A protein surface that mixes greasy side chains with exposed backbone poses a double problem: a binder has to cover the hydrocarbon while replacing the water it strips from the polar groups. This site, on a GNAT family N-acetyltransferase from Bacillales, offered such a mixture, with acidic residues nearby. The binder was a nanobody of 118 residues. Every structure and binding outcome described here was predicted by computation, and none was measured.

Target sequence: MRKNYEIKVAETAEEIREALRLRNDVFVKEQKLFPQSDQDEHDEKAIFINAWSKKADRLAGTVRCYEDPEKSGIWWGGRLAVEEQFRIKGVGVYLIRAAVDEVTKQKAARFLATVQKENIRLFSKLGWVPCGEGLLMYGVPHQTMEMKLYEQAKAT

Starting nanobody: QVQLVESGGGLVQAGGSLRLSCAASGSTFSKYDMGWYRQAPGKQRDFLAVISSFGITNYADSVKGRFTISRDNAKNTAYLQMNSLKVEDTAVYYCAANNPSYPSSQYWGQGTQVTVSS

Folding the sequences together gives this model.
Amino acid sequence: MRKNYEIKVAETAEEIREALRLRNDVFVKEQKLFPQSDQDEHDEKAIFINAWSKKADRLAGTVRCYEDPEKSGIWWGGRLAVEEQFRIKGVGVYLIRAAVDEVTKQKAARFLATVQKENIRLFSKLGWVPCGEGLLMYGVPHQTMEMKLYEQAKAT
Amino acid sequence: QVQLVESGGGLVQAGGSLRLSCAASGSTFSKYDMGWYRQAPGKQRDFLAVISSFGITNYADSVKGRFTISRDNAKNTAYLQMNSLKVEDTAVYYCAANNPSYPSSQYWGQGTQVTVSS
């Protein structure tokens, strides 16, 4: 199943535009969390990671990660969007793991994400732990979660 | 930084209505998601309602159709209109605020007591 997808950091303007288009489809059109665009100031310096379906020859999912502009060494993952027909194929898991690998390469001190309630169990199964209280974000309650990057018990 | 002050709590009979207010100070209110939670004795603080800076709302299933969240950015105030109140709605009600662009700790008010009598 993993071999059906190419997971890589977006490097071209077109690859980033495709990621932003998928985010718009998911967060604006489907989930209606934003009236027109889910883009924010963090997109300019974010690392985008894309999952390409080899079989369908198109973008299946995307995630971003970025360093907190005020807290050096603190990285945030977010904007995880998976195209509807690929959601039962494990693409979200591949993207989350790729984001962890990428921020580790960036030598992040901490890696955090704000996670909607329906995804908390999935993130917990992947080794993320709750960090702090729930947050109100874009009209939806979220839970901040952390991936412990450097613990000895990293049994991947 | 943001300070939040709730008001409008009190004693009300079951089936009645109450409107809570949350006045915000010390920051740009229009950038914040505003929400309401409640906590009964010995229980966890429960999410009730949220309104985004864009006016998008969501509700806990337990209060859908009975509670309405709104905001007045000119007055830096969020509201919770509570209708068809039940004894089970008895709790301390807390206002919360968060800036989604900078996901730091959420700000909380001190709480206001709502008591629903049968």
């Amino acid at each position: 199943m993993r071999k059906n997808y190419e997971i890589k950091v977006a490097e071209t303007a077109e690859e980033i535009r495709e990621a932003l288009r998928l985010r718009n489809d998911v967060f604006v059109k489907e989930q209606k969390l934003f009236p027109q665009s889910d883009q924010d100031e963090h997109d300019e310096k974010a690392i985008f990671i894309n999952a390409w379906s080899k079989k369908a020859d198109r973008l299946a999912g995307t995630v971003r990660c970025y360093e907190d502009p005020e807290k050096s060494g603190i990285w945030w993952g977010g904007r995880l969007a998976v195209e509807e027909q690929f959601r039962i194929k494990g693409v979200g898991v591949y993207l989350i793991r790729a984001a962890v690998d990428e921020v580790t390469k960036q030598k992040a001190a901490r890696f955090l994400a704000t996670v909607q309630k329906e995804n908390i169990r999935l993130f917990s199964k992947l080794g993320w732990v709750p960090c702090g209280e729930g947050l109100l974000m874009y009209g939806v309650p979220h839970q901040t979660m952390e991936m412990k990057l450097y613990e000895q018990a990293k049994a991947t | 930084q943001v300070q939040l002050v709730e008001s409008g709590g009190g004693l009300v009979q079951a089936g009645g209505s109450l409107r809570l207010s949350c006045a915000a100070s010390g920051s740009t209110f229009s950038k914040y998601d505003m929400g309401w939670y409640r906590q009964a004795p010995g229980k966890q603080r429960d999410f009730l309602a949220v309104i985004s800076s864009f006016g998008i709302t969501n509700y806990a299933d337990s209060v859908k159709g009975r509670f309405t969240i709104s905001r007045d950015n000119a007055k830096n105030t969020a509201y919770l209109q509570m209708n068809s109140l039940k004894v089970e709605d008895t709790a301390v009600y807390y206002c919360a605020a968060n800036n989604p662009s900078y996901p730091s700790s959420q700000y909380w008010g001190q709480g206001t007591q709502v008591t629903v009598s049968s």

Residues are numbered sequentially along each chain, without an antibody numbering scheme. In the starting model, all three CDRs and part of the framework gathered around the target's Glu133 to Pro141 stretch. CDR2 also reached the target's Leu33, Phe34 and Pro35, while CDR3 reached its Glu41, His42 and Trp76. Each round altered the current lead, initially the starting nanobody, and was judged against it.

Round 1 tested F54A in CDR2, which gave a poorer predicted binder. The binder's Phe54 had rested against the target's Phe34 and Pro35, and alanine kept only the proline. The binder's Asn58 also lost its hydrogen bond to the backbone of target Gly139, suggesting that the ring helped to seat the whole loop.

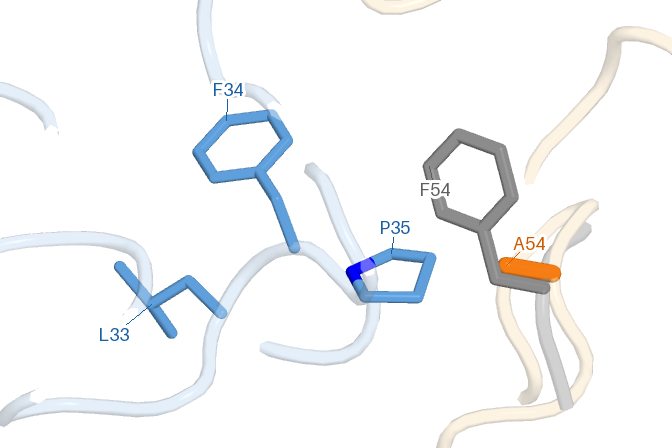
F54A beside target Leu33, Phe34 and Pro35, with the old side chain gray, the new one orange and target residues blue, as in all the close-ups. Only one of the repeated predictions is pictured each time, with dashes for its possible hydrogen bonds; the text goes by what most predictions agree on, which may be fewer bonds.

In round 2, Q106S in CDR3 also made a poorer predicted binder. The binder's Gln106 had hydrogen-bonded to the backbone of target Gly134 and Leu136 while lying against Leu135 and Leu136. Serine is polar too, but was probably too short for this job, and the variant could not be placed reliably on the target.

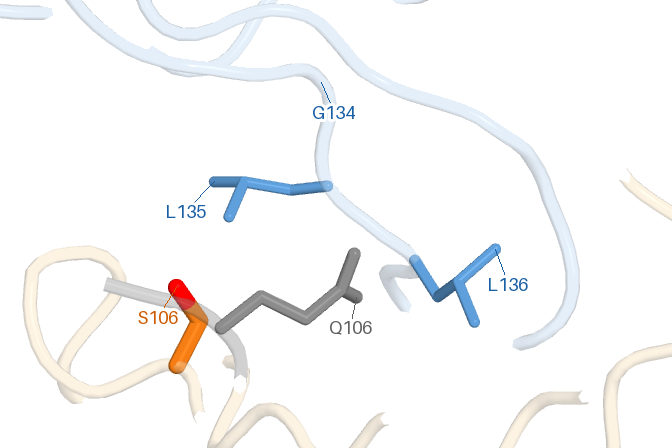
Q106S near target Gly134, Leu135 and Leu136.

Round 3 combined D33I, S101R, Y102Q and Q106I, and the result was a much poorer predicted binder. All four original residues had made hydrogen bonds to the target: Asp33 to the backbone of Tyr138 and Gly139, Ser101 through its own backbone to His42, Tyr102 to Glu41, and Gln106 as above. Isoleucine side chains cannot make such bonds, but with no dependable model, blame could not be assigned to any one mutation.

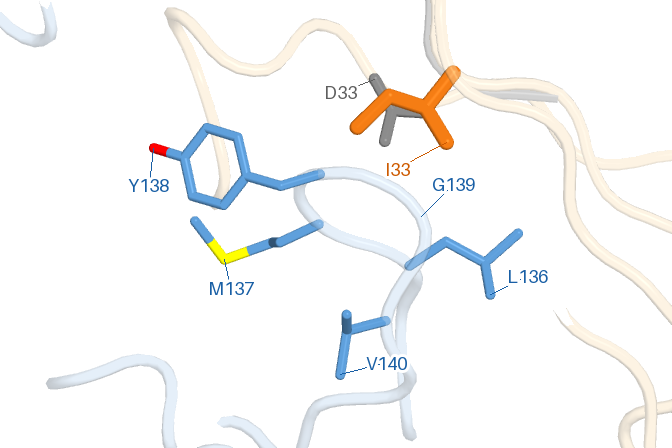
D33I with target residues Leu136 to Val140.

D33F in CDR1, alone in round 4, produced a much poorer predicted binder. Besides its hydrogen bonds, the binder's Asp33 had fitted against target Leu136, Met137 and Tyr138. No trustworthy complex emerged with phenylalanine, which plausibly crowded this spot and left the target's backbone without a polar partner.

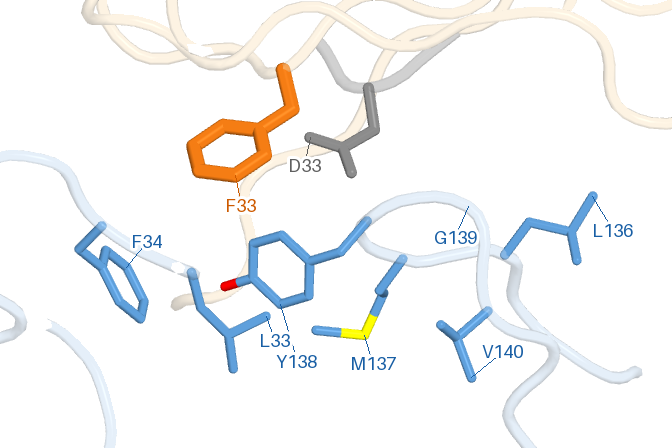
D33F with target Leu33, Phe34 and Leu136 to Val140.

Round 5 introduced G35A in CDR1 and yielded a poorer predicted binder. The binder's Gly35 had only grazed target Leu136, and with alanine the binding arrangement became uncertain. Even a methyl group may have been too much where the leucine approached the nanobody's backbone.

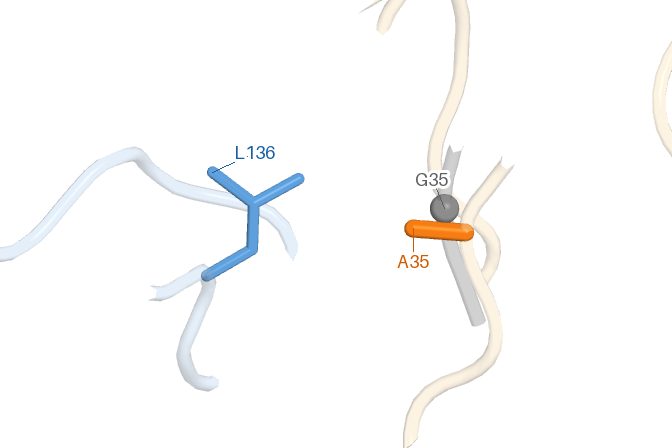
G35A next to target Leu136.

With I56T in CDR2, round 6 gave neither a better nor a poorer predicted binder. The binder's Ile56 had leaned on target Leu33, whereas threonine merely brushed Gly139. The position seemed tolerant of a smaller branched residue, but the mutation was not kept.

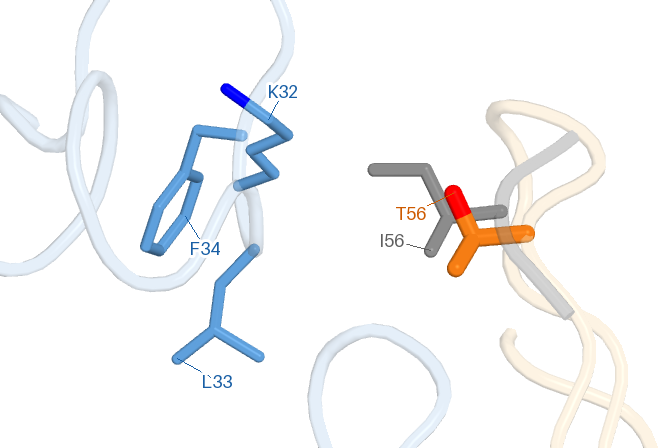
I56T beside target Lys32, Leu33 and Phe34.

Round 7 brought together T28D, I56V, N98K and S104G, making a poorer predicted binder. In CDR3, Lys98 still lay against target Leu135 and Leu136 but lacked the hydrogen bond from Asn98 to the Leu136 backbone, and the binder's Asp33 lost touch with that leucine. Val56 only skimmed target Lys32, Leu33 and Gly139, Gly104 came lightly against target Trp76, and binder position 28 had no steady contact either way. The missing hydrogen bond was a reasonable suspect, though it was never tested alone.

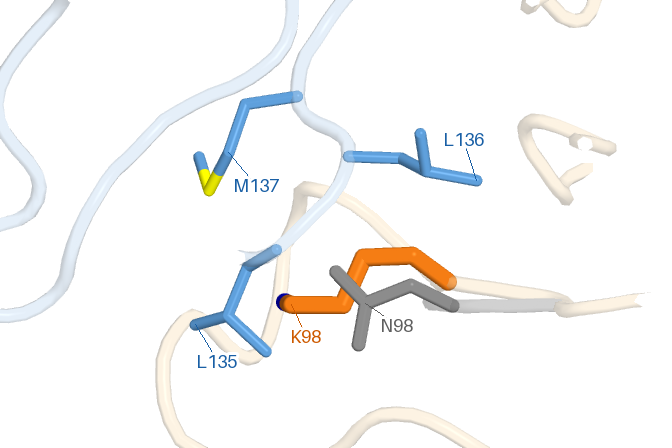
N98K with target Leu135, Met137 and Leu136.

The mutations of round 8 were F54A, I56T, N98Q and S104G, and they gave a much poorer predicted binder. Its position on the target was unresolved. Removing the binder's Phe54 had already been costly, and lengthening Asn98 may have disturbed its bond to target Leu136, but the contributions could not be separated.

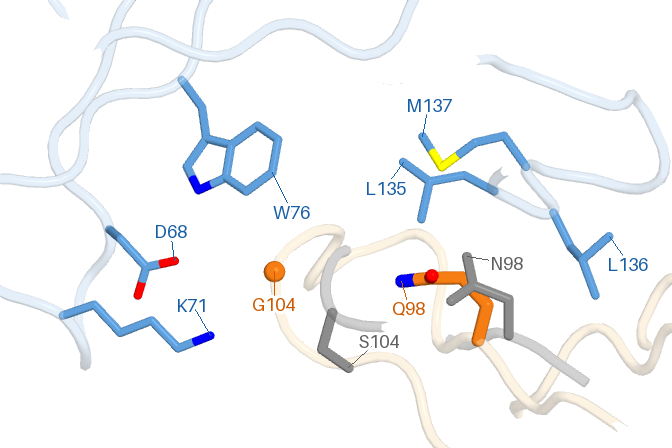
N98Q and S104G with target Asp68, Lys71, Trp76 and Leu135 to Met137.

In round 9, P100Y in CDR3 led to a much poorer predicted binder. The binder's Pro100 had nestled against target Met137 and Tyr138, and the tyrosine variant found no convincing fit. Proline is compact and restricts the backbone, so both packing and loop shape may have suffered.

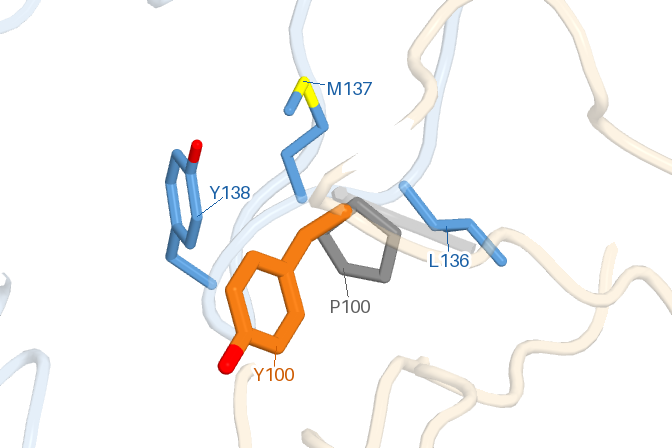
P100Y near target Leu136, Met137 and Tyr138.

Round 10 tried Q106F, and this was a poorer predicted binder. Phenylalanine still covered target Leu135 and Leu136, but the glutamine's hydrogen bonds to the target backbone disappeared, as did the contact between binder Asp33 and target Tyr138. Covering the leucines was apparently not enough without a polar tip.

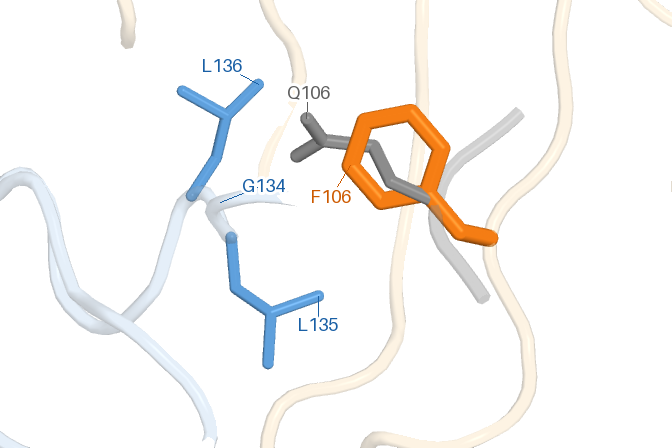
Q106F against target Gly134, Leu135 and Leu136.

G35Y, in round 11, made a much poorer predicted binder. Where the binder's glycine had left room for target Leu136, there was now a large ring, and no reliable complex was obtained. Together with the alanine result, this suggested a space too tight for a side chain.

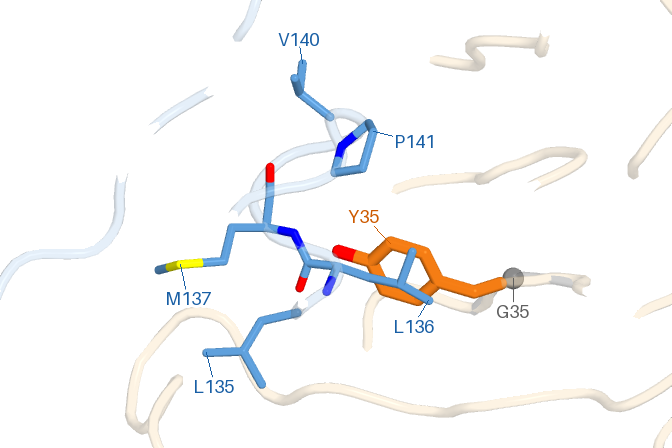
G35Y laid onto the earlier design's pose, with target Leu135, Leu136, Met137, Val140 and Pro141.

Round 12 combined F54Y, N58T, S101R and S104G, which together gave a better predicted binder. Tyr54 preserved the aromatic contact with target Phe34 and Pro35. Thr58 kept the hydrogen bond to the backbone of target Gly139 and added contact with Pro141. Arg101 retained the backbone hydrogen bond to target His42, lay against Asp40 and formed a salt bridge with Glu41, a natural match for this acidic patch. Gly104 just reached target Leu135, while the binder's Val50 and Ile56 gained contacts with target Val140 and Gly139, respectively. No single mutation could be credited, and all four were carried forward in the new lead.

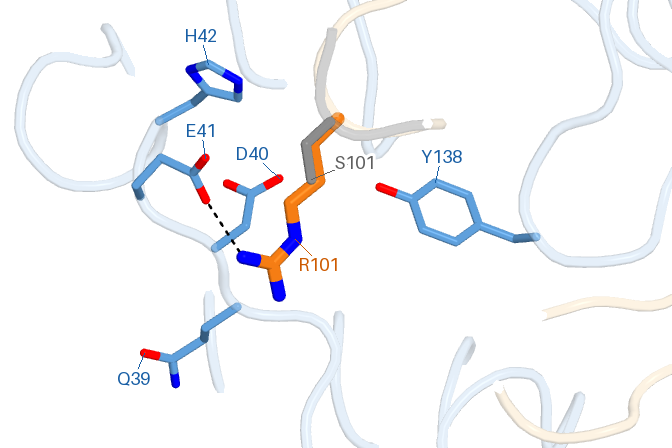
S101R with target Gln39, Asp40, Glu41, His42 and Tyr138.

Round 13 made the mutation P100K, giving a much poorer predicted binder. Lysine kept the proline's contact with target Tyr138 but lost Met137, and the binder's Asp33 no longer nestled against Leu136, Met137 or Tyr138. A new salt bridge between binder Arg45 and target Glu133 did not compensate. As with tyrosine, replacing the proline seemed to unsettle the center of the interface.

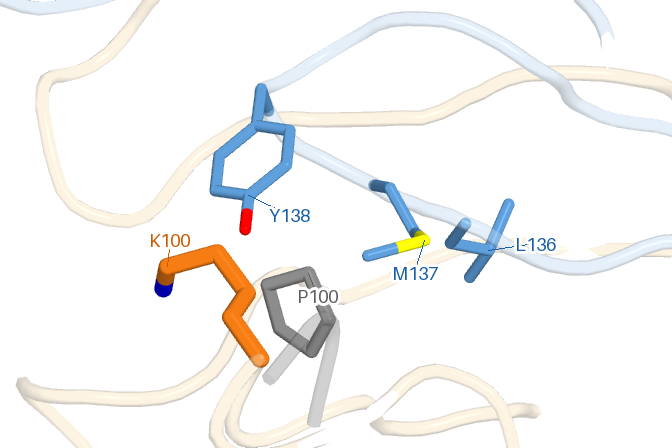
P100K beside target Leu136, Met137 and Tyr138.

Q106R followed in round 14 and was a much poorer predicted binder. The binder's Gln106 had been bonded to the backbone of target Gly134 and Leu136, alongside Leu135, and the arginine variant had no dependable placement. Although target Glu133 was nearby, a longer, charged side chain probably could not reproduce the amide's fit.

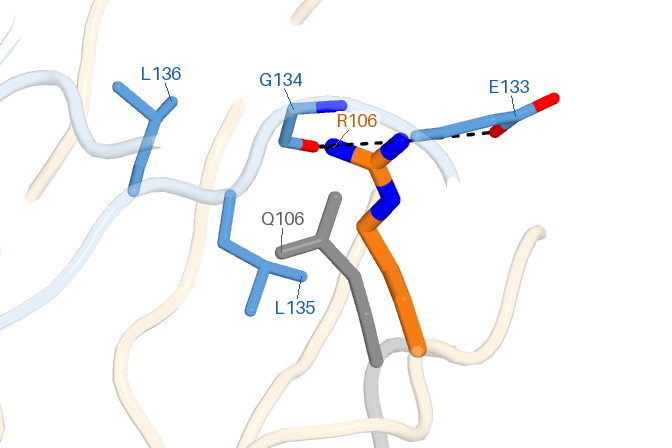
Q106R with target Glu133 to Leu136.

Round 15 tested T58Y in CDR2, which turned out a much poorer predicted binder. Tyrosine still met target Pro141 but lost the hydrogen bond to the Gly139 backbone. Contacts from binder Asp33 to target Tyr138 and from binder Ile56 to target Gly139 went too. Asparagine and threonine had both made the bond, so tyrosine likely held its hydroxyl too far out.

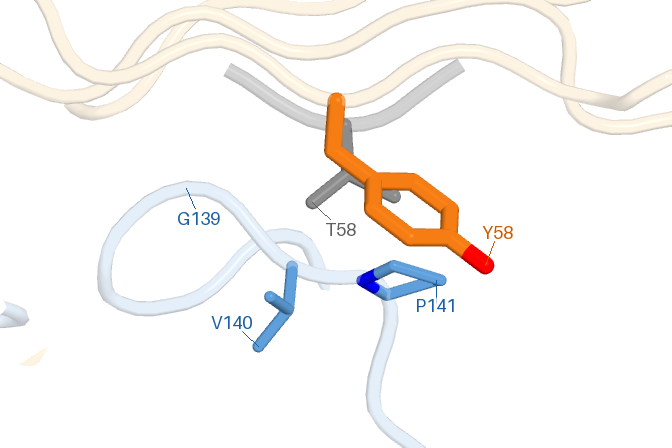
T58Y near target Gly139, Val140 and Pro141.

In round 16, I56V on its own produced a better predicted binder and became the current lead. Valine touched target Leu33 and Gly139, just as isoleucine had, so the contacts did not explain the gain. The same mutation had been part of the poorer combination in round 7, a reminder that a group's outcome need not apply to each member.

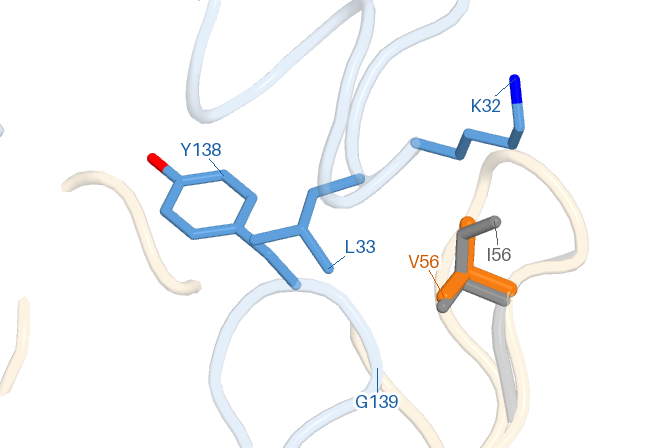
I56V with target Lys32, Leu33, Tyr138 and Gly139.

Round 17 introduced S53P in CDR2, and the outcome was a better predicted binder, so it was kept. Neither serine nor proline made steady contact with the target, and the binder's Asn98 actually lost its packing against target Leu136 while keeping the hydrogen bond. Proline may have stiffened the loop next to Tyr54, though the contacts gave no evidence for this.

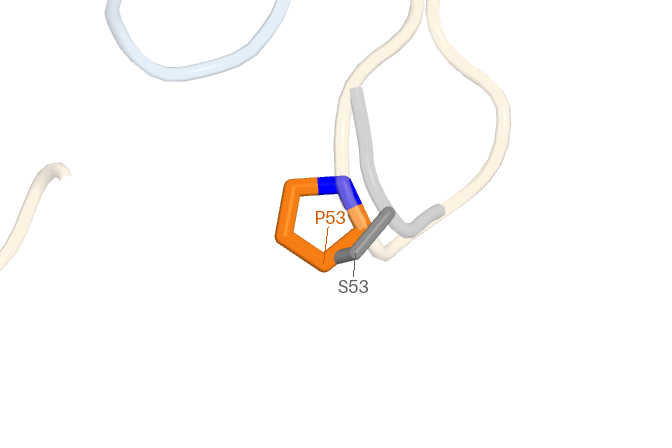
S53P, with no target residue close enough to be drawn.

The best design thus carried S53P, F54Y, I56V, N58T, S101R and S104G. It was a much better predicted binder than the starting nanobody, and its interface was modelled with confidence.

Final nanobody: QVQLVESGGGLVQAGGSLRLSCAASGSTFSKYDMGWYRQAPGKQRDFLAVISPYGVTTYADSVKGRFTISRDNAKNTAYLQMNSLKVEDTAVYYCAANNPRYPGSQYWGQGTQVTVSS

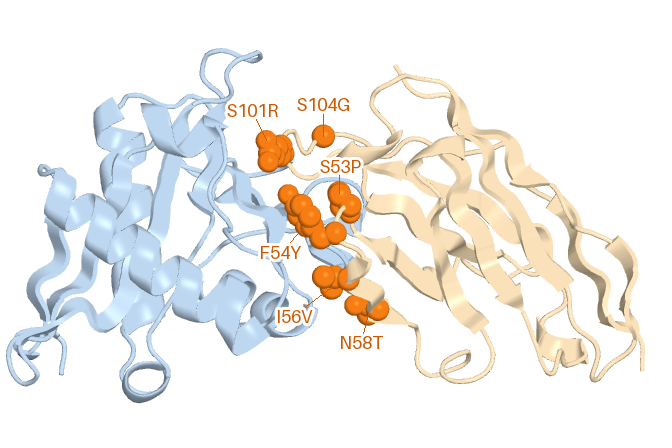
The whole final complex, with the target pale blue, the binder pale orange and the side chains that differ from the start as orange spheres.

The predictions favored a binder that gave the target's Gly134 to Gly139 backbone polar partners of the right reach: Asp33, Asn98, Gln106 and a small residue such as Thr58. Around these, the binder's Tyr37, Phe47 and Val50 enclosed target Leu136, Gly35 left it room, and Pro100 fitted against target Met137 and Tyr138. Toward the edges, the models favored an aromatic ring at binder position 54 for target Phe34 and Pro35, valine at 56 and proline at 53. Arg101 and Tyr102 suited target Glu41, although neither was tested alone.

What the predictions disfavored was added bulk at binder positions 33, 35, 58 and 100, loss of the ring at 54, and every replacement tried for Gln106. At this site, they favored keeping the closely fitted hydrogen bonds at the center and seeking gains in the surrounding loops.